# Designing a minibinder against a polyketide cyclase

The target is a polyketide cyclase from Pseudomonadota, or possibly one domain of it.

Target sequence: MSIQAKKASRIFLGSALTILLARSALAETPEDTREACNLQPSEVVEKFVDMLFMQKLVRPAFETWVVEDYIQHKPSMGDGRETVIRFLEDIFERMPDRSYRIHRVIASGDLVAVHYHTQANANELGLAIVDIFRVRNCKIVEHWDVVQPVPETSQNDNTMF

Starting binder sequence: SSMTEEERQEGKRAIREYVEGAAPGVSEEDQRLIRDFIQQALQTPAGVNLMQELIATGDPDEAEEALRDFVAEYEIQLDDDGIQRVLRIVRGE

All structures here are computed, and each effect comes from comparing predicted interfaces rather than from a measurement.

## The contact helices and the loops that follow them

In the starting binder, Gln43 on helix 2 rests against the target's Pro149. The binder's Glu73, on helix 4, hydrogen-bonds through its backbone to the target's Arg98, while its side chain lies near the target's Glu124. What is the verdict on Q43R/E73A: is predicted binding tighter, looser or the same?

Much tighter, and this variant becomes the best design so far. Arg43 keeps the Pro149 contact and adds a hydrogen bond to the backbone of the target's Val147. Ala73 keeps the backbone bond to Arg98 without placing a negative charge beside Glu124. Elsewhere, the binder's Asp69 gains a contact with the target's Met95, while a few others fade, including the bond from the binder's Gln40 to the target's Lys74. Both the added hydrogen bond and the relief of repulsion could help, and their shares cannot be separated.

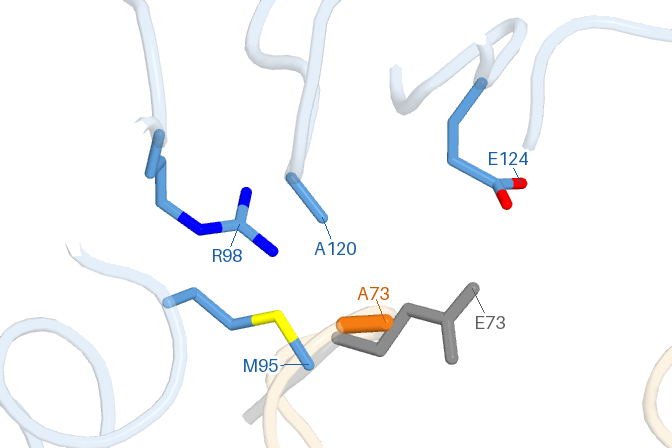
E73A is shown with the target's Met95, Arg98, Ala120 and Glu124, with the old side chain gray, the new one orange and target residues blue. These views use one predicted model apiece and draw its polar contacts as dashes; the text counts only contacts that most of the models share.

Also on helix 4, the binder's Glu65 forms a salt bridge with the target's Arg94. The binder's Ala72 nestles against Arg94 and Met95, and its backbone bonds to Arg98. What is the net effect on predicted binding of E65R/A72I?

A large loss, so the variant is dropped. The model cannot place it on the target with confidence, leaving no new contacts to read. Arginine at 65 would turn an attraction to Arg94 into a repulsion, and a branched isoleucine may not fit where alanine sat. Either or both could be responsible.

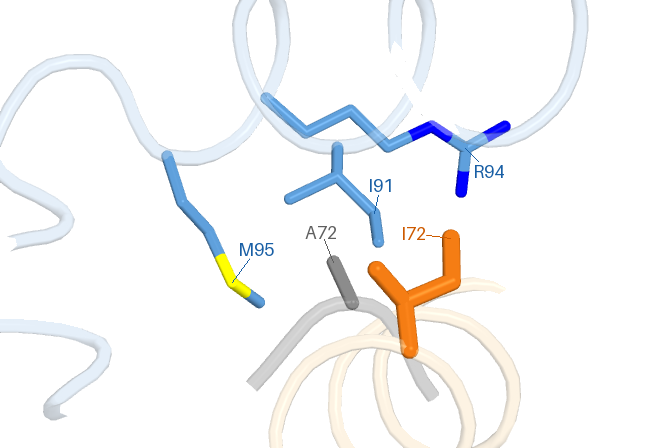
A72I is shown with the target's Ile91, Arg94 and Met95.

In the loop after helix 4, the binder's Gln77 touches the target's Ser76, Met77 and Phe87, and hydrogen-bonds to the backbone of that methionine. Is Q77Y predicted to harm or help the complex?

It helps, and the substitution is carried forward. Tyr77 gives up the hydrogen bond but keeps the same neighbours and also reaches the target's Thr83. A broad aromatic ring probably covers this largely nonpolar patch better than a glutamine can.

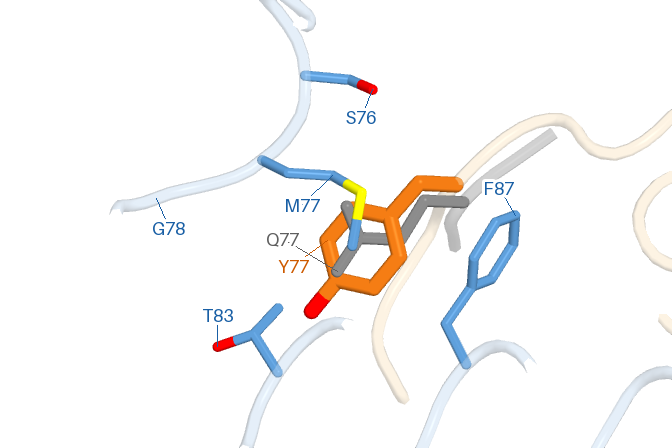
Q77Y is shown with the target's Ser76, Met77, Gly78, Thr83 and Phe87.

The binder's Gln31, on helix 2, has no lasting contact with the target. Does Q31R belong with the stronger predicted binders, the weaker ones or the unchanged?

The unchanged, and Gln31 stays. Arg31 makes no lasting contact either, so its positive charge apparently finds nothing on the target to act on.

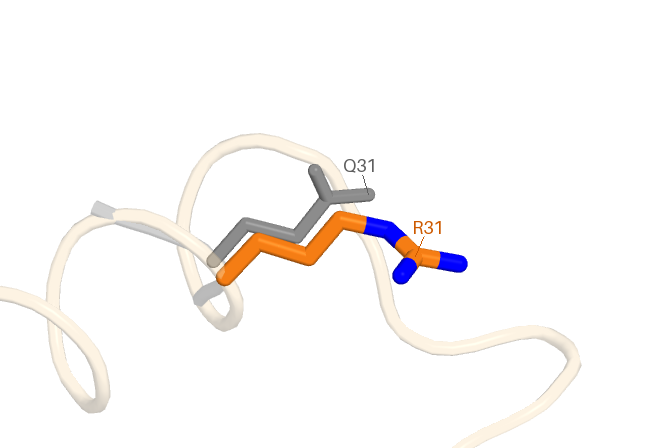
Q31R is shown, with no target residue near enough to draw.

Just after helix 2, the binder's Thr44 lies against the target's Pro149. Does predicted binding go down with T44F?

Yes, it does, and threonine is retained. Phe44 still touches Pro149 and also reaches the target's Leu127, so the contacts alone do not explain the loss. The ring may crowd its surroundings: touching more of the target need not mean fitting it better.

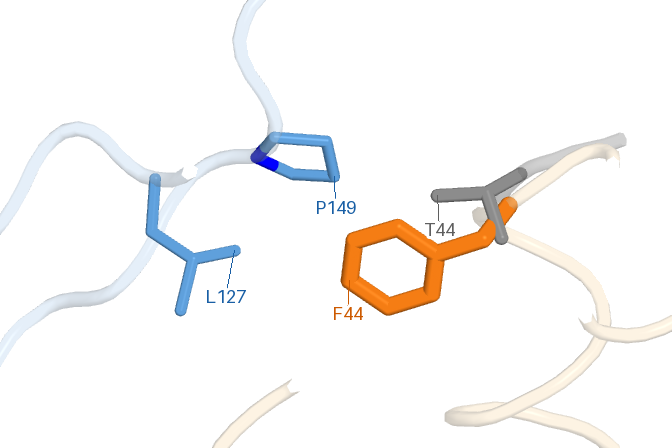
T44F is shown with the target's Leu127 and Pro149.

## The end of helix 4 and the adjoining loop

The binder's Glu75 lies against the target's Ile91, Arg98 and Leu127 and forms a salt bridge with that arginine. Nearby, the binder's Tyr77 covers the target's Ser76, Met77, Thr83 and Phe87. Should E75L/Y77M be expected to bind more tightly, more loosely or equally well?

Far more loosely, and neither substitution is kept. No reliable binding arrangement emerges. The variant removes a salt bridge and an aromatic ring from the same short loop while introducing a branched side chain, and this comparison cannot say which matters most.

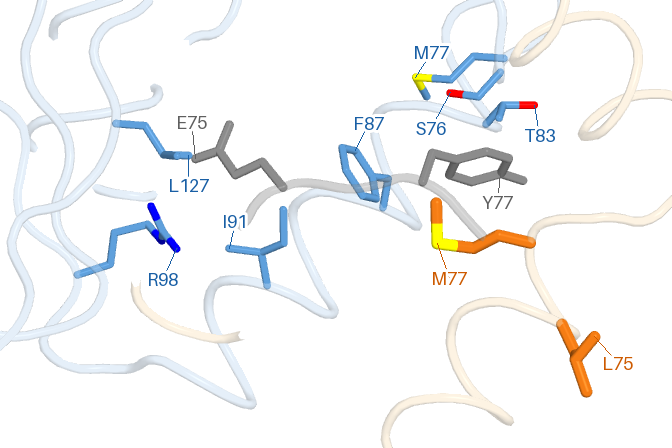
E75L/Y77M is laid onto the earlier design's pose, with the target's Ser76, Met77, Thr83, Phe87, Ile91, Arg98 and Leu127.

Suppose the binder's Glu75, with its packing and its salt bridge to the target's Arg98, is replaced on its own. What net effect is predicted for E75M?

Essentially none, and the best design so far keeps glutamate. Met75 loses the salt bridge but still lies against the target's Ile91, Arg98 and Leu127. The charge therefore seems dispensable when a long, unbranched side chain fills the space, perhaps because nonpolar packing compensates. Lost charge alone is thus an unlikely explanation for E75L/Y77M, which leaves leucine's shape, the missing ring at 77 or the combination.

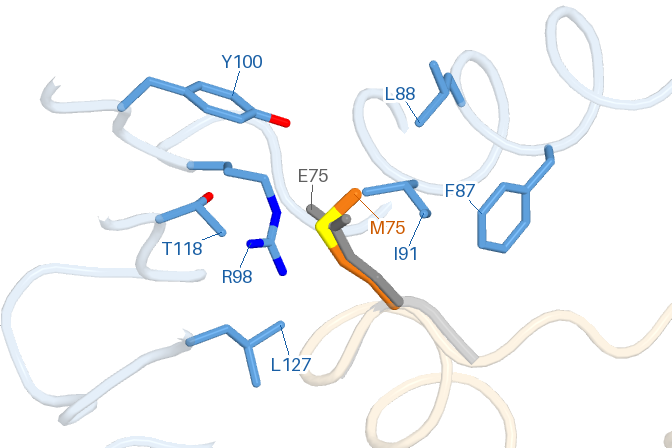
E75M is shown with the target's Phe87, Leu88, Ile91, Arg98, Tyr100, Thr118 and Leu127.

The binder's Arg43 bonds to the backbone of the target's Val147 and touches Pro149, while the binder's Tyr74, at the end of helix 4, leans on the target's Leu127. Is R43N/Y74L helpful or harmful to predicted binding?

Harmful, so it is set aside. Asn43 loses the hydrogen bond and only grazes Pro149, and Leu74 merely brushes Arg98 and Leu127. The binder's Glu75 gains a hydrogen bond to the target's Tyr100, which evidently does not compensate. Both replacements seem too short for the original contacts, though neither can be blamed individually.

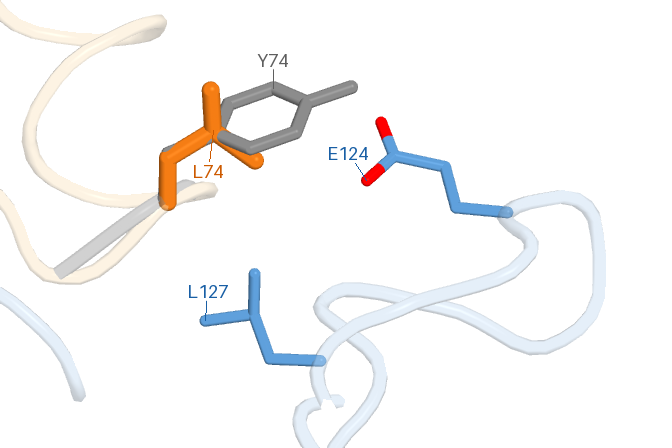
Y74L is shown with the target's Glu124 and Leu127.

Now Arg43 stays, and only the binder's Tyr74, the partner of the target's Leu127, changes. Where does the prediction place Y74D: stronger, weaker or no different?

Weaker, and tyrosine remains. Asp74 makes only glancing contact with the target's Arg98 and Leu127. A change at this position is enough by itself to cause a loss, probably because a short, charged side chain cannot reproduce the ring's packing against leucine.

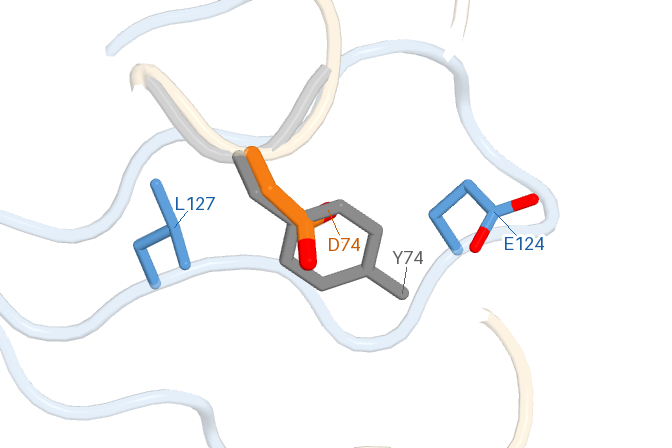
Y74D is shown with the target's Glu124 and Leu127.

The binder's Tyr77 presents a hydroxyl-bearing ring to the target's Ser76, Met77, Thr83 and Phe87. Does Y77F lower predicted binding?

No, it stays level, and Tyr77 is left in place. Phe77 touches the same target residues. Since phenylalanine is tyrosine without the hydroxyl, the earlier gain from Q77Y most likely comes from the ring.

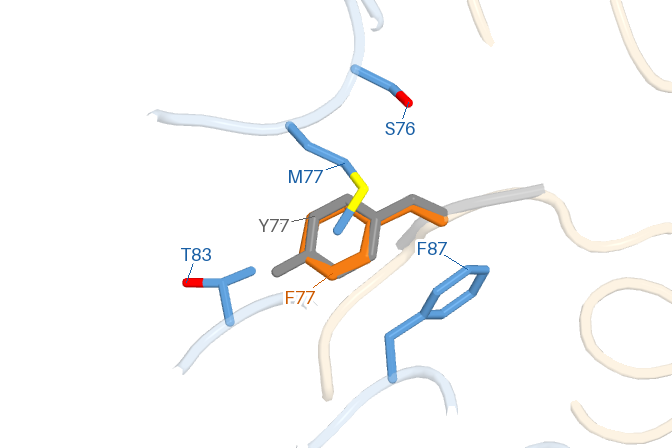
Y77F is shown with the target's Ser76, Met77, Thr83 and Phe87.

## The surrounding scaffold and the edge of the interface

Neither the binder's Arg8, on helix 1, nor its Pro24, in the following loop, is in steady contact with the target. What is the call on R8F/P24E: tighter, looser or the same in the prediction?

Tighter, and both substitutions join the best design so far. Phe8 and Glu24 form no steady target contacts either, so the interface offers no explanation. An indirect effect through the binder's fold or overall charge is possible, but neither substitution can be singled out.

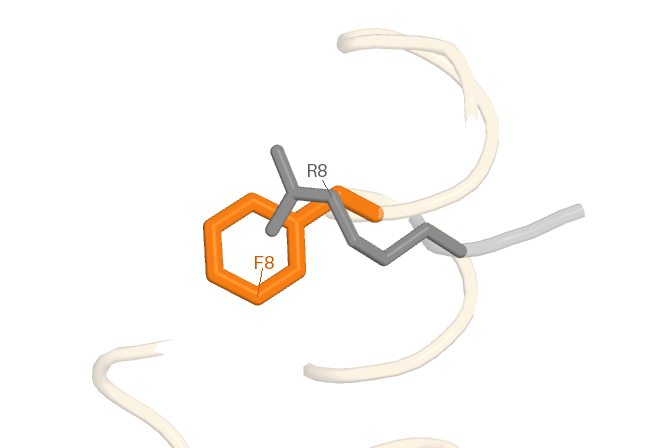
R8F is shown, with no target residue within drawing range.

The binder's Gly21, on helix 1, and Glu93, at the end of the chain, also lack regular partners on the target. What does G21E/E93R do to predicted binding overall?

It has no appreciable effect and is not adopted. Neither Glu21 nor Arg93 engages the target, which probably explains why even a charge reversal makes so little difference.

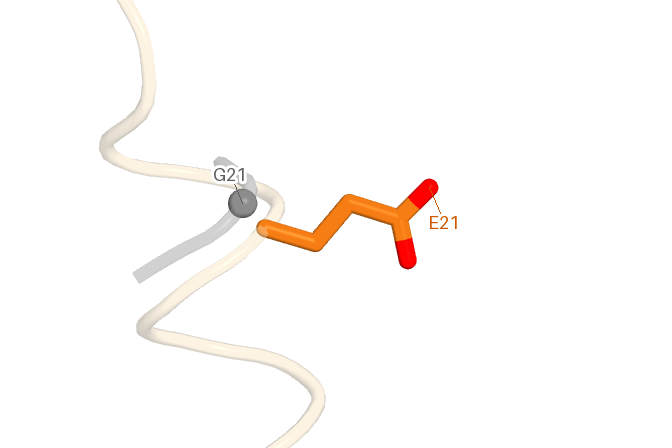
G21E from the G21E/E93R variant is shown, with no target residue close enough to appear.

Like Gly21, the binder's Gln84 on helix 5 has no persistent target contact. Is G21E/Q84E expected to help or harm the complex?

Neither: it is roughly neutral, and the design is left as it is. Both new glutamates remain without target partners. Glutamate generally suits a helix better than glycine does, but no benefit shows in either pairing.

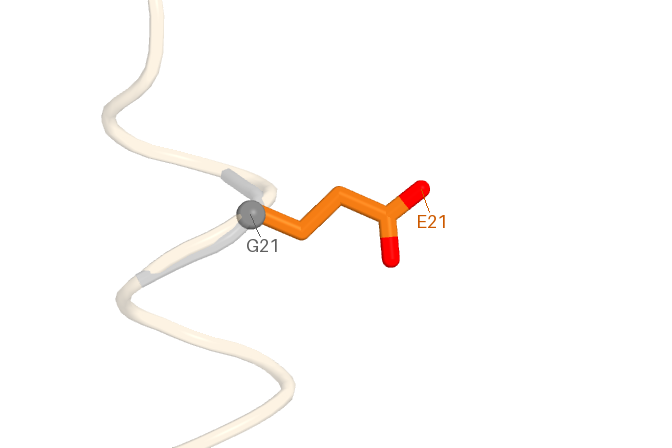
G21E from the G21E/Q84E variant is shown, without any nearby target residue to draw.

Back on helix 4, the binder's Tyr74 still rests on the target's Leu127. Is Y74G a stronger, weaker or unchanged binder in the model?

A weaker one, and it is discarded. Gly74 scarcely meets the target's Arg98 and Leu127, and the binder's Glu75 again picks up a bond to the target's Tyr100 without making up the difference. Glycine carries no charge, so the simplest explanation shared with the aspartate and leucine variants is the loss of tyrosine's large packing surface.

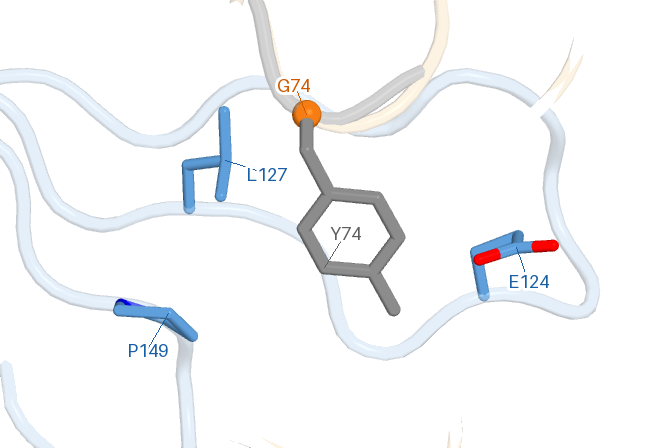
Y74G is shown with the target's Glu124, Leu127 and Pro149.

The binder's Ala23, ending helix 1, and Ser27, in the next loop, make no sustained contact with the target. Does predicted binding fall after A23I/S27P?

No, it holds about level, and the variant is not taken up. Ile23 and Pro27 stay off the interface, and this part of the scaffold appears to tolerate the added bulk and stiffness.

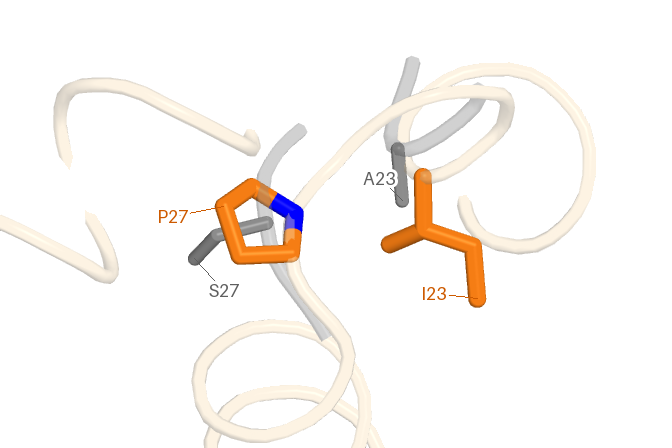
A23I/S27P is shown, with no target residue near enough to include.

The binder's Asp36 lies on helix 2 without a steady target partner. Does D36E make modelled binding tighter or looser, or leave it the same?

About the same, so Asp36 stays. Glutamate carries the same charge on a slightly longer side chain and still finds no lasting contact.

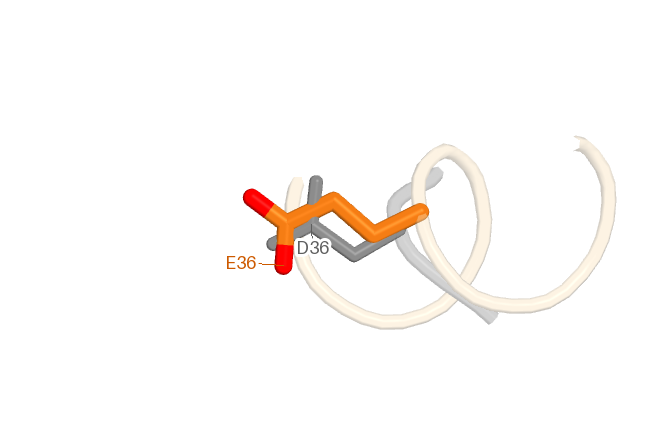
D36E is shown, with no target residue close enough to draw.

## What the target wants from a binder

The best design overall carries R8F/P24E/Q43R/E73A/Q77Y. It is predicted to bind far better than the starting binder, and its interface is modelled with confidence.

Final binder sequence: SSMTEEEFQEGKRAIREYVEGAAEGVSEEDQRLIRDFIQQALRTPAGVNLMQELIATGDPDEAEEALRDFVAAYEIYLDDDGIQRVLRIVRGE

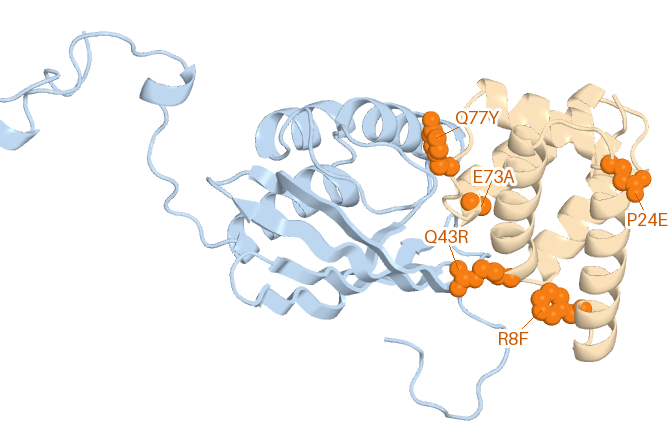
The whole final complex is shown with the target pale blue, the binder pale orange and the side chains that differ from the start as orange spheres.

The predictions favor an interface carried by helix 4 and its following loop, supported by binder positions 43 and 44. Position 77 suits an aromatic ring, either tyrosine or phenylalanine, over the target's Ser76, Met77, Thr83 and Phe87. Position 74 favors tyrosine against the target's Leu127. Position 75 accepts a long, unbranched side chain, glutamate or methionine, among the target's Ile91, Arg98 and Leu127.

The favored design also has Arg43 reaching the target's Val147 backbone and an uncharged Ala73 near the target's Glu124, a pair supported jointly. It retains the binder's Glu65 and Asp69 as partners for the target's Arg94, and a small Ala72 against the target's Ile91, Arg94 and Met95. Away from the interface, most substitutions make little predicted difference, and the benefit of Phe8 with Glu24 remains unexplained.

The predictions argue against shrinking Tyr74 or replacing Thr44 with a bulky phenylalanine. They argue most strongly against combining a positive charge at 65 with extra bulk at 72, or leucine at 75 with methionine at 77.